# A nanobody interface with a DUF4258 protein

The target was a DUF4258 domain-containing protein, possibly a single domain of it.

Target sequence: MDCETLKFSRHALERMFERRISEPEVEEAVRNGEVIEEYSEDTPYPSQLLLGWFGGRPLHVVAAYDPGSGTCVVITAYVPDATQWNEDFKTRR

The binder was a 115-residue nanobody with this starting sequence: QLQLVESGGGLVQAGGSMRLSCAASRNIDDVAMGWHRQAPGKQRELVAKIFEELTNYADSVKGRFTISRDNTKNTVYLQMNSLKVEDTAVYYCAAKDVETRETYWGQGTQVTVSS

Backbone model:
Amino acid sequence: MDCETLKFSRHALERMFERRISEPEVEEAVRNGEVIEEYSEDTPYPSQLLLGWFGGRPLHVVAAYDPGSGTCVVITAYVPDATQWNEDFKTRR
Amino acid sequence: QLQLVESGGGLVQAGGSMRLSCAASRNIDDVAMGWHRQAPGKQRELVAKIFEELTNYADSVKGRFTISRDNTKNTVYLQMNSLKVEDTAVYYCAAKDVETRETYWGQGTQVTVSS
């Protein structure tokens, strides 16, 4: 995502704290990660699922993009479950 | 499982106001919430969406409708002002889990705007 401004939802910050995911890791995934799913009907703006890699672990980030303001909002972040994702963590099993 | 129950619908005169409620069976911190409506013979359409403080509205309702939520009551509201006959529809509450992507729907509540 090409964000002029990056914000974190309260939900995202809580999940990141619980999951030991840092803001720099999430920002890197949002700005430079691979878009692996599109959620065009998401609230309040269209959002995307992004994949990043850090120390050999995959990171999934859901981020919304408001093209009118150039603002990205991190909705949530998690380490994808290998039982639900294929080995590349890009496609669902 | 997330159950959604709408209430507050009924008959209202054009120009009037009405407030819809949607009660969730559990806390709603992990879901994006919204209201949709379906008029007779038409497809269901998005009315308003909310996640935390973030809101978005259909153009046809901007400035007249306000979505809000009270997490302590697990409830989402739709305040509808300056009602028009074309707002007549069944209004549905919806929720989407932001990680699993599961969608949940309420049963709907009828809103009828008379002239």
């Amino acid at each position: 995502m090409d964000c002029e401004t990056l914000k974190f939802s309260r939900h995202a910050l809580e999940r990141m704290f619980e999951r030991r995911i840092s803001e720099p890791e999430v920002e890197e995934a949002v700005r430079n990660g691979e878009v692996i799913e599109e959620y065009s009907e998401d609230t309040p703006y269209p959002s995307q699922l992004l994949l990043g890699w850090f120390g050999g672990r995959p990171l999934h980030v859901v981020a919304a993009y408001d093209p009118g303001s150039g603002t990205c909002v991190v909705i949530t972040a998690y380490v994808p479950d290998a039982t639900q994702w294929n080995e590349d963590f890009k496609t669902r099993r | 499982q997330l159950q959604l129950v709408e209430s507050g619908g009924g008959l209202v005169q054009a120009g009037g106001s009405m407030r819809l409620s949607c009660a969730a069976s559990r806390n709603i911190d992990d879901v994006a919430m919204g209201w949709h409506r379906q008029a007779p013979g038409k497809q269901r359409e998005l009315v308003a969406k909310i996640f935390e403080e973030l809101t978005n509205y259909a153009d046809s309702v901007k400035g007249r409708f306000t979505i809000s939520r009270d997490n302590t009551k697990n409830t989402v509201y739709l305040q509808m002002n300056s009602l028009k006959v074309e707002d007549t529809a069944v209004y549905y509450c919806a929720a989407k889990d932001v990680e699993t992507r599961e969608t949940y729907w309420g049963q709907g509540t009828q809103v009828t705007v008379s002239s």

Residues are numbered sequentially along each chain, not by an antibody scheme. The site on the target combined helical residues (Arg10, His11, Glu14, Arg15, Arg19), a strand surface including Tyr39, Ile75, Thr76 and Tyr78, and a loop running from Asp42 to Tyr45. All structures and binding outcomes here were computed, not measured. Each candidate was compared with the parent sequence, the best design at that point.

## CDR2 and CDR3 beside the target loop

Candidate 1 carried tyrosine in place of both Thr55 and Asn56 in CDR2. Thr55 had grazed target Pro44, while Asn56 had rested against that proline and hydrogen-bonded to its backbone. The variant was predicted to associate more readily than the starting design and became the parent sequence.

Tyr55 stayed peripheral, while Tyr56 lay against target Thr43. Binder Lys49 lost its contacts with that threonine and the backbone of target Glu41. An aromatic ring may cover this loop better, although neither edit was tested alone.

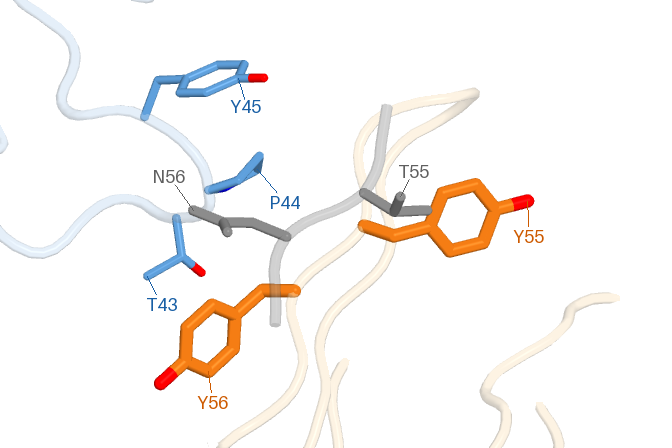
Tyrosine in place of Thr55 and Asn56 near target Thr43, Pro44 and Tyr45, with old side chains gray, new ones orange and target residues blue. Throughout, dashed lines are the polar contacts of just the one model drawn; the text follows the consensus of the predictions, so the two can differ.

Candidate 2 put glutamine in place of Lys96 and histidine in place of Asp97, CDR3 residues that had made no lasting contact with the target. Predicted binding improved, and both edits were carried forward. Gln96 only brushed target Asp42 and His97 found no stable partner, so the contacts did not explain the gain.

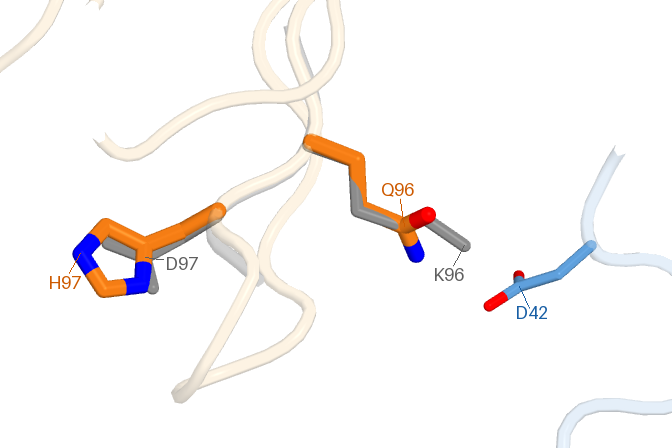
Glutamine in place of Lys96 and histidine in place of Asp97, with target Asp42.

## Along the target helix and strand

Candidate 3 had glutamine in place of Asp30 in CDR1 and leucine in place of Glu99 in CDR3. Asp30 had skimmed target His11. Glu99 had formed a salt bridge with target Arg19, hydrogen-bonded to Thr76 and lain against Thr76 and Tyr78. Once these edits were made, the modelled interaction was severely undermined.

Gln30 settled against target His11, but Leu99 kept only the Tyr78 contact. Leucine offers neither a charge nor a side-chain hydrogen bond, which probably accounted for much of the loss.

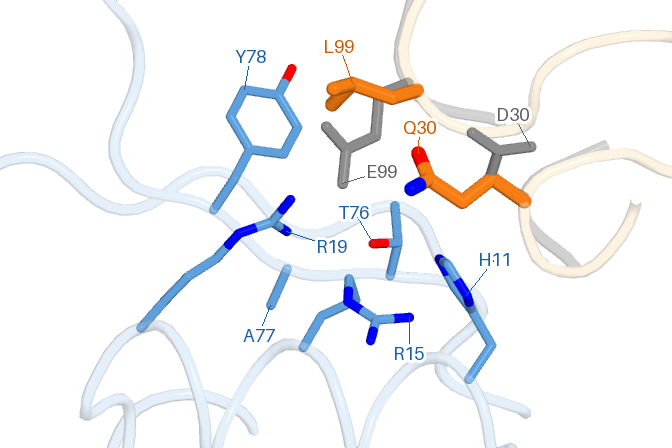
Leucine in place of Glu99 and glutamine in place of Asp30, with target His11, Arg19, Thr76 and Tyr78.

Candidate 4 put tyrosine in place of Phe51 and lysine in place of Glu52, both in CDR2. Phe51 had nestled against target His11 and Ile75. Glu52 had touched target Ser9 and Arg10 and hydrogen-bonded to the backbone of Arg10 and His11. Introducing the pair sharply lowered predicted affinity.

Tyr51 hydrogen-bonded to the backbone of target Ile75 but left His11. Lys52 contacted target His11, lost the backbone bonds and sat near the like-charged Arg15. Backbone amides at the start of a helix generally suit a carboxylate, so lysine was plausibly a poor match, though either edit could have contributed.

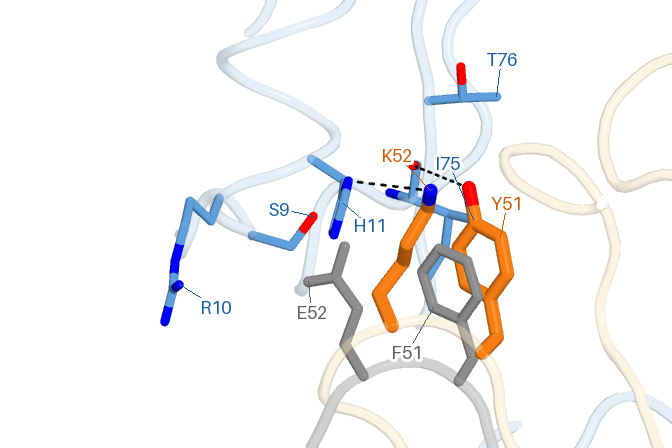
Lysine in place of Glu52 and tyrosine in place of Phe51, with target Ser9, Arg10, His11 and Ile75.

Candidate 5 carried serine in place of Asp30, at the fringe of target His11, and leucine in place of Phe51, which had spanned His11 and Ile75. These edits decreased the computed affinity. Ser30 remained marginal, Leu51 reached only target Ile75, and binder Glu52 lost its hold on target Arg10. Leucine may have been too small to stand in for the ring.

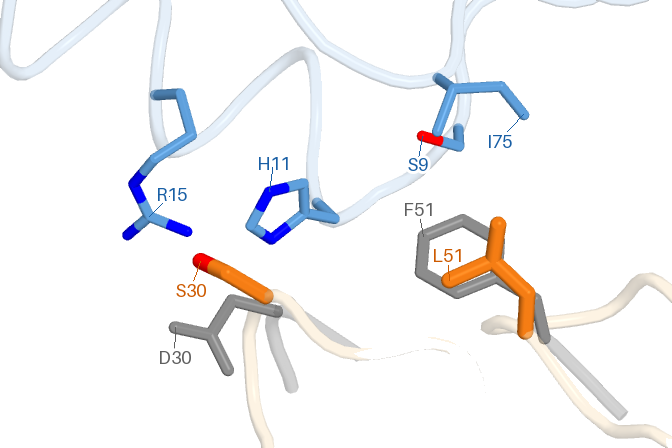
Leucine in place of Phe51 and serine in place of Asp30, with target His11, Arg15 and Ile75.

## Around target Tyr39, Asp42 and Thr43

Candidate 6 had serine in place of Tyr56 and asparagine in place of Arg101. Tyr56 had covered target Thr43, while Arg101, in CDR3, had leaned on target Tyr39 and formed a salt bridge with Asp42. The combination was predicted to disfavor binding strongly.

Ser56 made the same contacts with target Pro44 as the starting asparagine had, and Asn101 hardly reached the target. Losing both the aromatic cover and the long cationic side chain probably outweighed the contacts gained by binder Lys49 and Leu54.

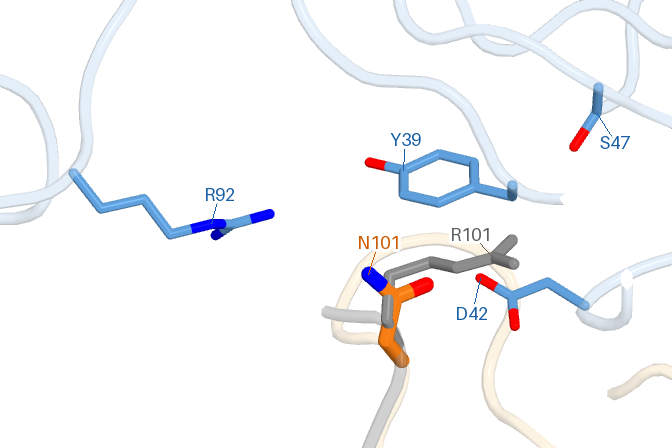
Asparagine in place of Arg101, with target Tyr39, Asp42 and Arg92.

## The start of the target helix

Candidate 7 put glutamate in place of Asp29 and arginine in place of Glu52. Asp29, in CDR1, had hydrogen-bonded through its backbone to target His11 while lying near the like-charged Glu14. Glu52 had held the backbone of target Arg10 and His11. This variant was expected to associate less readily than the parent sequence.

Glu29 and binder Asp30 gained salt bridges to target Arg15, and Arg52 paired with target Glu14. These pairings apparently could not compensate for the backbone bonds lost at position 52.

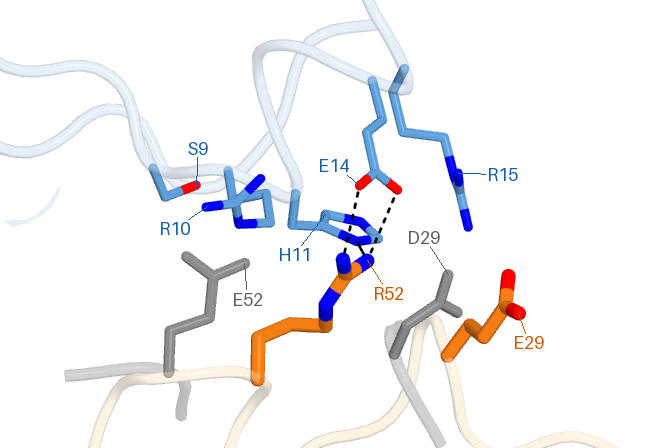
Arginine in place of Glu52 and glutamate in place of Asp29, with target Arg10, His11, Glu14 and Arg15.

Candidate 8 carried aspartate in place of Glu52, the partner of that helix backbone, and arginine in place of Gln96, which had brushed target Asp42. Predicted binding was essentially unchanged, and the parent sequence was kept. Asp52 preserved the backbone bonds and added a salt bridge to target Arg10, while Arg96 stayed peripheral. The carboxylate seemed to matter more than side-chain length.

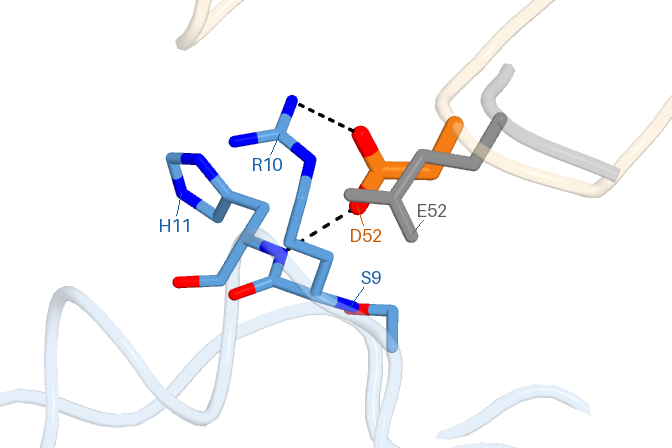
Aspartate in place of Glu52, with target Ser9, Arg10 and His11.

## The target strands and neighboring His11

Candidate 9 had threonine in place of Asp29, whose backbone had bonded to target His11, and phenylalanine in place of Glu99, the partner of target Arg19, Thr76 and Tyr78. With both edits made, the modelled interaction was greatly weakened.

Thr29 lost the backbone bond. Phe99 still lay against target Thr76 and Tyr78, but without the salt bridge or hydrogen bond. As with leucine, nonpolar contact alone appeared insufficient there.

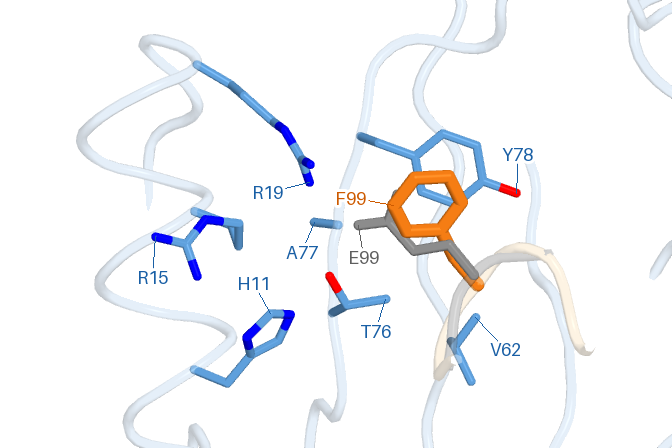
Phenylalanine in place of Glu99, with target Arg19, Thr76 and Tyr78.

Candidate 10 put tyrosine in place of Phe51, the ring against target His11 and Ile75, and glycine in place of Thr100, which had grazed target Arg92. Introducing them lowered predicted affinity by a large margin.

Tyr51 again traded target His11 for a bond to the Ile75 backbone, and Gly100 remained marginal. Both candidates with Tyr51 fared very poorly, suggesting that the hydroxyl displaced the ring, although glycine could also have loosened CDR3.

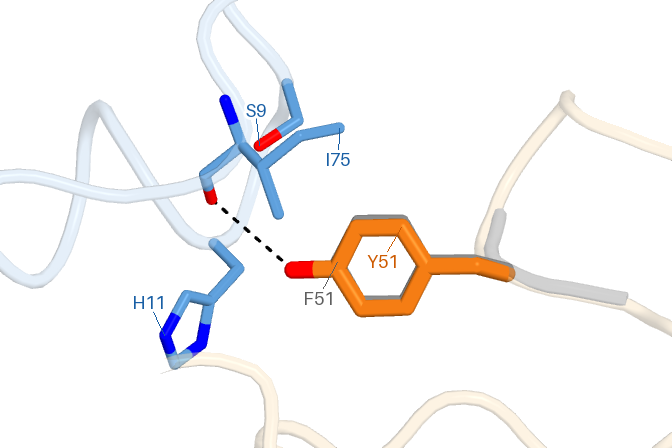
Tyrosine in place of Phe51, with target Ser9, His11 and Ile75.

Candidate 11 carried leucine in place of Asp29, beside target His11 and Glu14, and lysine in place of Arg101, which had engaged target Tyr39 and Asp42. The edits decreased the computed affinity. Leu29 kept the backbone bond, and Lys101 kept both the ring contact and the salt bridge. The contacts offered no clear explanation, though arginine's flat guanidinium group may fit this spot better.

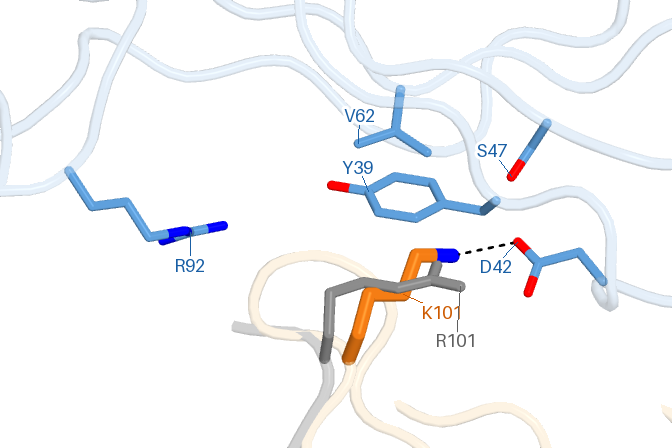
Lysine in place of Arg101, with target Tyr39 and Asp42.

Candidate 12 had histidine in place of Asp29 and serine in place of Phe51. Both old residues had contacted target His11, and Phe51 had also met Ile75. Together the edits were predicted to disfavor binding.

His29 retained the backbone bond, but Ser51 made no lasting contact, and binder Glu52 lost its bonds to the target helix backbone. The phenylalanine ring may therefore also have helped position its neighbor.

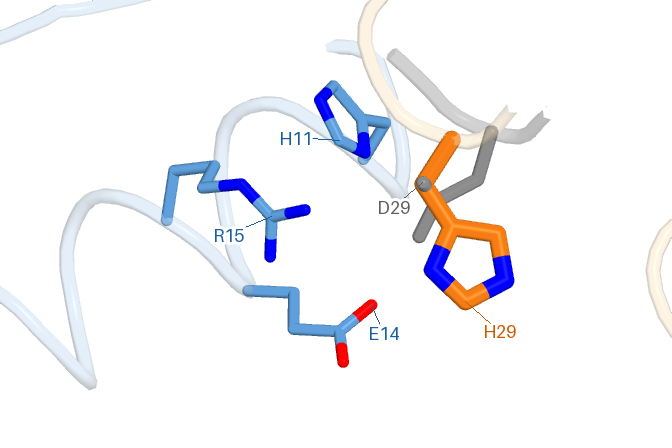
Histidine in place of Asp29, with target His11, Glu14 and Arg15.

Candidate 13 put phenylalanine in place of Val98, which had sat against target Ile75 and Thr76, and lysine in place of Arg101, the partner of target Tyr39 and Asp42. The variant was predicted to associate far less readily than the parent sequence.

Phe98 touched target His11 and Ile75 but left Thr76, while Lys101 kept arginine's partners. Because lysine had accompanied a smaller loss in candidate 11, the bulky ring probably added a penalty of its own.

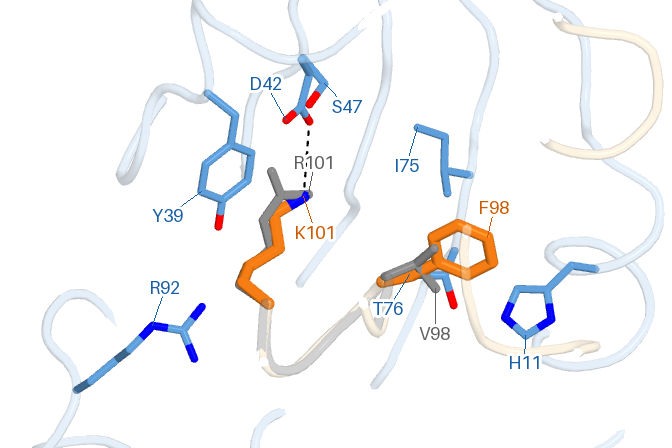
Phenylalanine in place of Val98 and lysine in place of Arg101, with target His11, Tyr39, Asp42, Ile75 and Thr76.

## Charged residues across the site

Candidate 14 carried tyrosine in place of Asp29, whose backbone had held target His11, and arginine in place of Glu52, which had bonded to the target helix backbone. Predicted binding weakened relative to the parent sequence.

Tyr29 lay against target His11 and Arg15 and hydrogen-bonded to Glu14. Arg52 again paired with target Glu14 but lacked the backbone bonds. As in candidate 7, new contacts along the helix did not appear to replace the carboxylate.

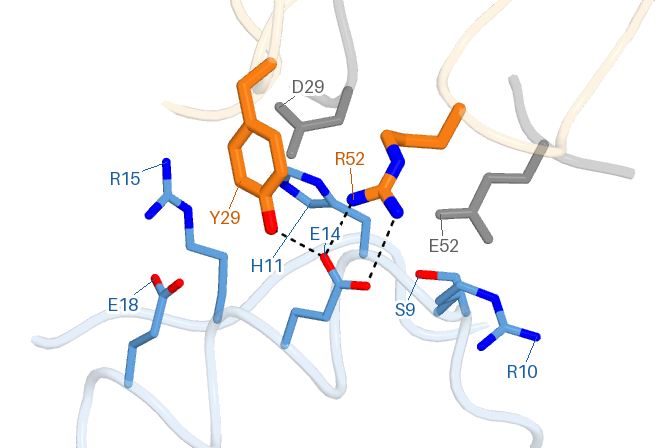
Arginine in place of Glu52 and tyrosine in place of Asp29, with target Arg10, His11, Glu14 and Arg15.

Candidate 15 had arginine in place of Tyr55, at the edge of target Pro44, and lysine in place of Glu99, which had engaged target Arg19, Thr76 and Tyr78. Once the edits were made, the modelled interaction was undermined. Arg55 stayed peripheral. Lys99 kept target Tyr78 but lost Thr76 and brought a positive charge near Arg19, again suggesting a need for an acid there.

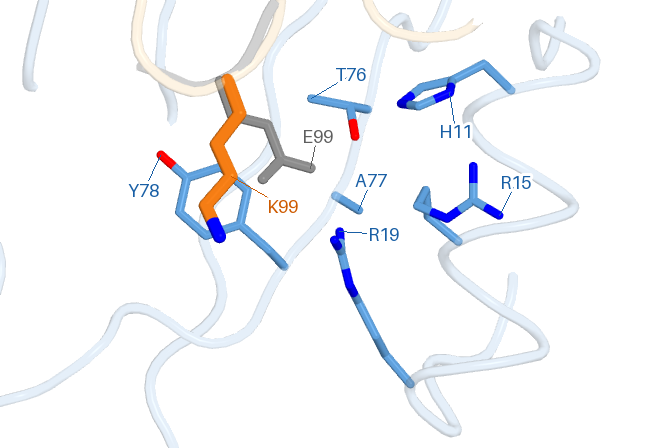
Lysine in place of Glu99, with target Arg19, Thr76 and Tyr78.

Candidate 16 put threonine in place of Ala32, a CDR1 residue with no stable target contact, and glycine in place of Glu53, which had formed a salt bridge from CDR2 to target Arg10. These edits kept predicted affinity about level and were not carried forward. Neither new residue engaged the target, so that salt bridge probably contributed little.

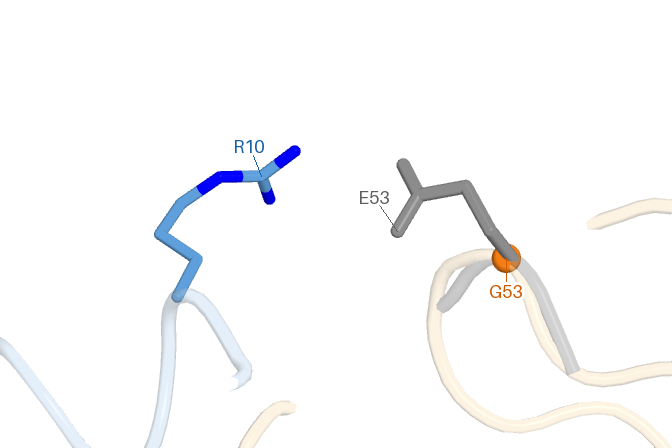
Glycine in place of Glu53, with target Arg10.

Candidate 17 carried methionine in place of Gln96, lightly touching target Asp42, and valine in place of Arg101, which had held target Tyr39 and Asp42. Introducing them decreased the expected affinity. Met96 remained marginal, and Val101 still met target Tyr39 but could not pair with Asp42, a likely source of the loss.

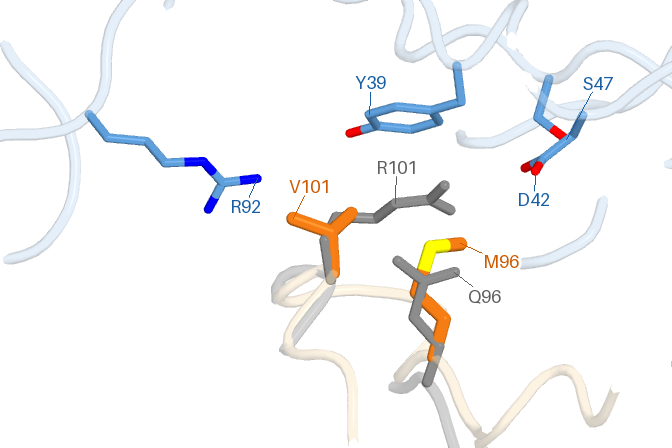
Valine in place of Arg101 and methionine in place of Gln96, with target Tyr39 and Asp42.

## The whole interface

The best design overall was candidate 2, which carried Tyr55, Tyr56, Gln96 and His97 and was predicted to bind far better than the starting design.

Its sequence: QLQLVESGGGLVQAGGSMRLSCAASRNIDDVAMGWHRQAPGKQRELVAKIFEELYYYADSVKGRFTISRDNTKNTVYLQMNSLKVEDTAVYYCAAQHVETRETYWGQGTQVTVSS

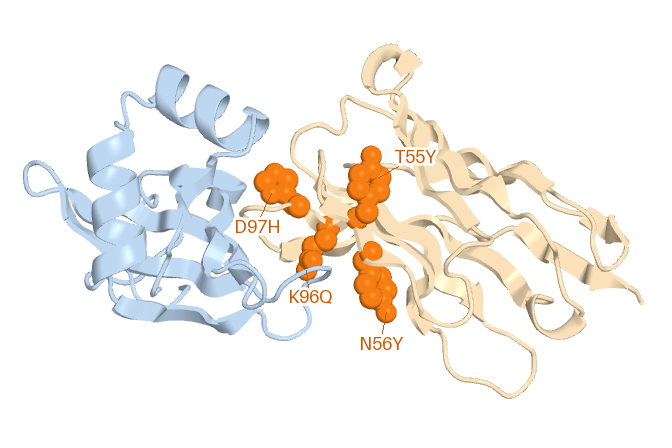
The whole final complex, with the target pale blue, the binder pale orange and side chains that differ from the start as orange spheres.

Because the edits came in pairs, preferences at single positions remained inferences. In CDR2, the predictions favored phenylalanine at 51 against target His11 and Ile75, glutamate or aspartate at 52 for the start of the target helix, and tyrosines at 55 and 56, the latter covering target Thr43. In CDR3, they favored a compact valine at 98 on target Ile75 and Thr76, glutamate at 99 for target Arg19 and Thr76, and arginine at 101 for target Tyr39 and Asp42. Binder Gln96 and His97 were favored together for no evident reason, while Glu53 appeared dispensable.

The predictions argued against tyrosine or smaller side chains at binder position 51, positive charge at 52 or 99, hydrophobic replacements at 99, a bulky ring at 98 and shorter side chains at 101. Extra salt bridges along the target helix did not make up for losing the hydrogen bonds to its backbone.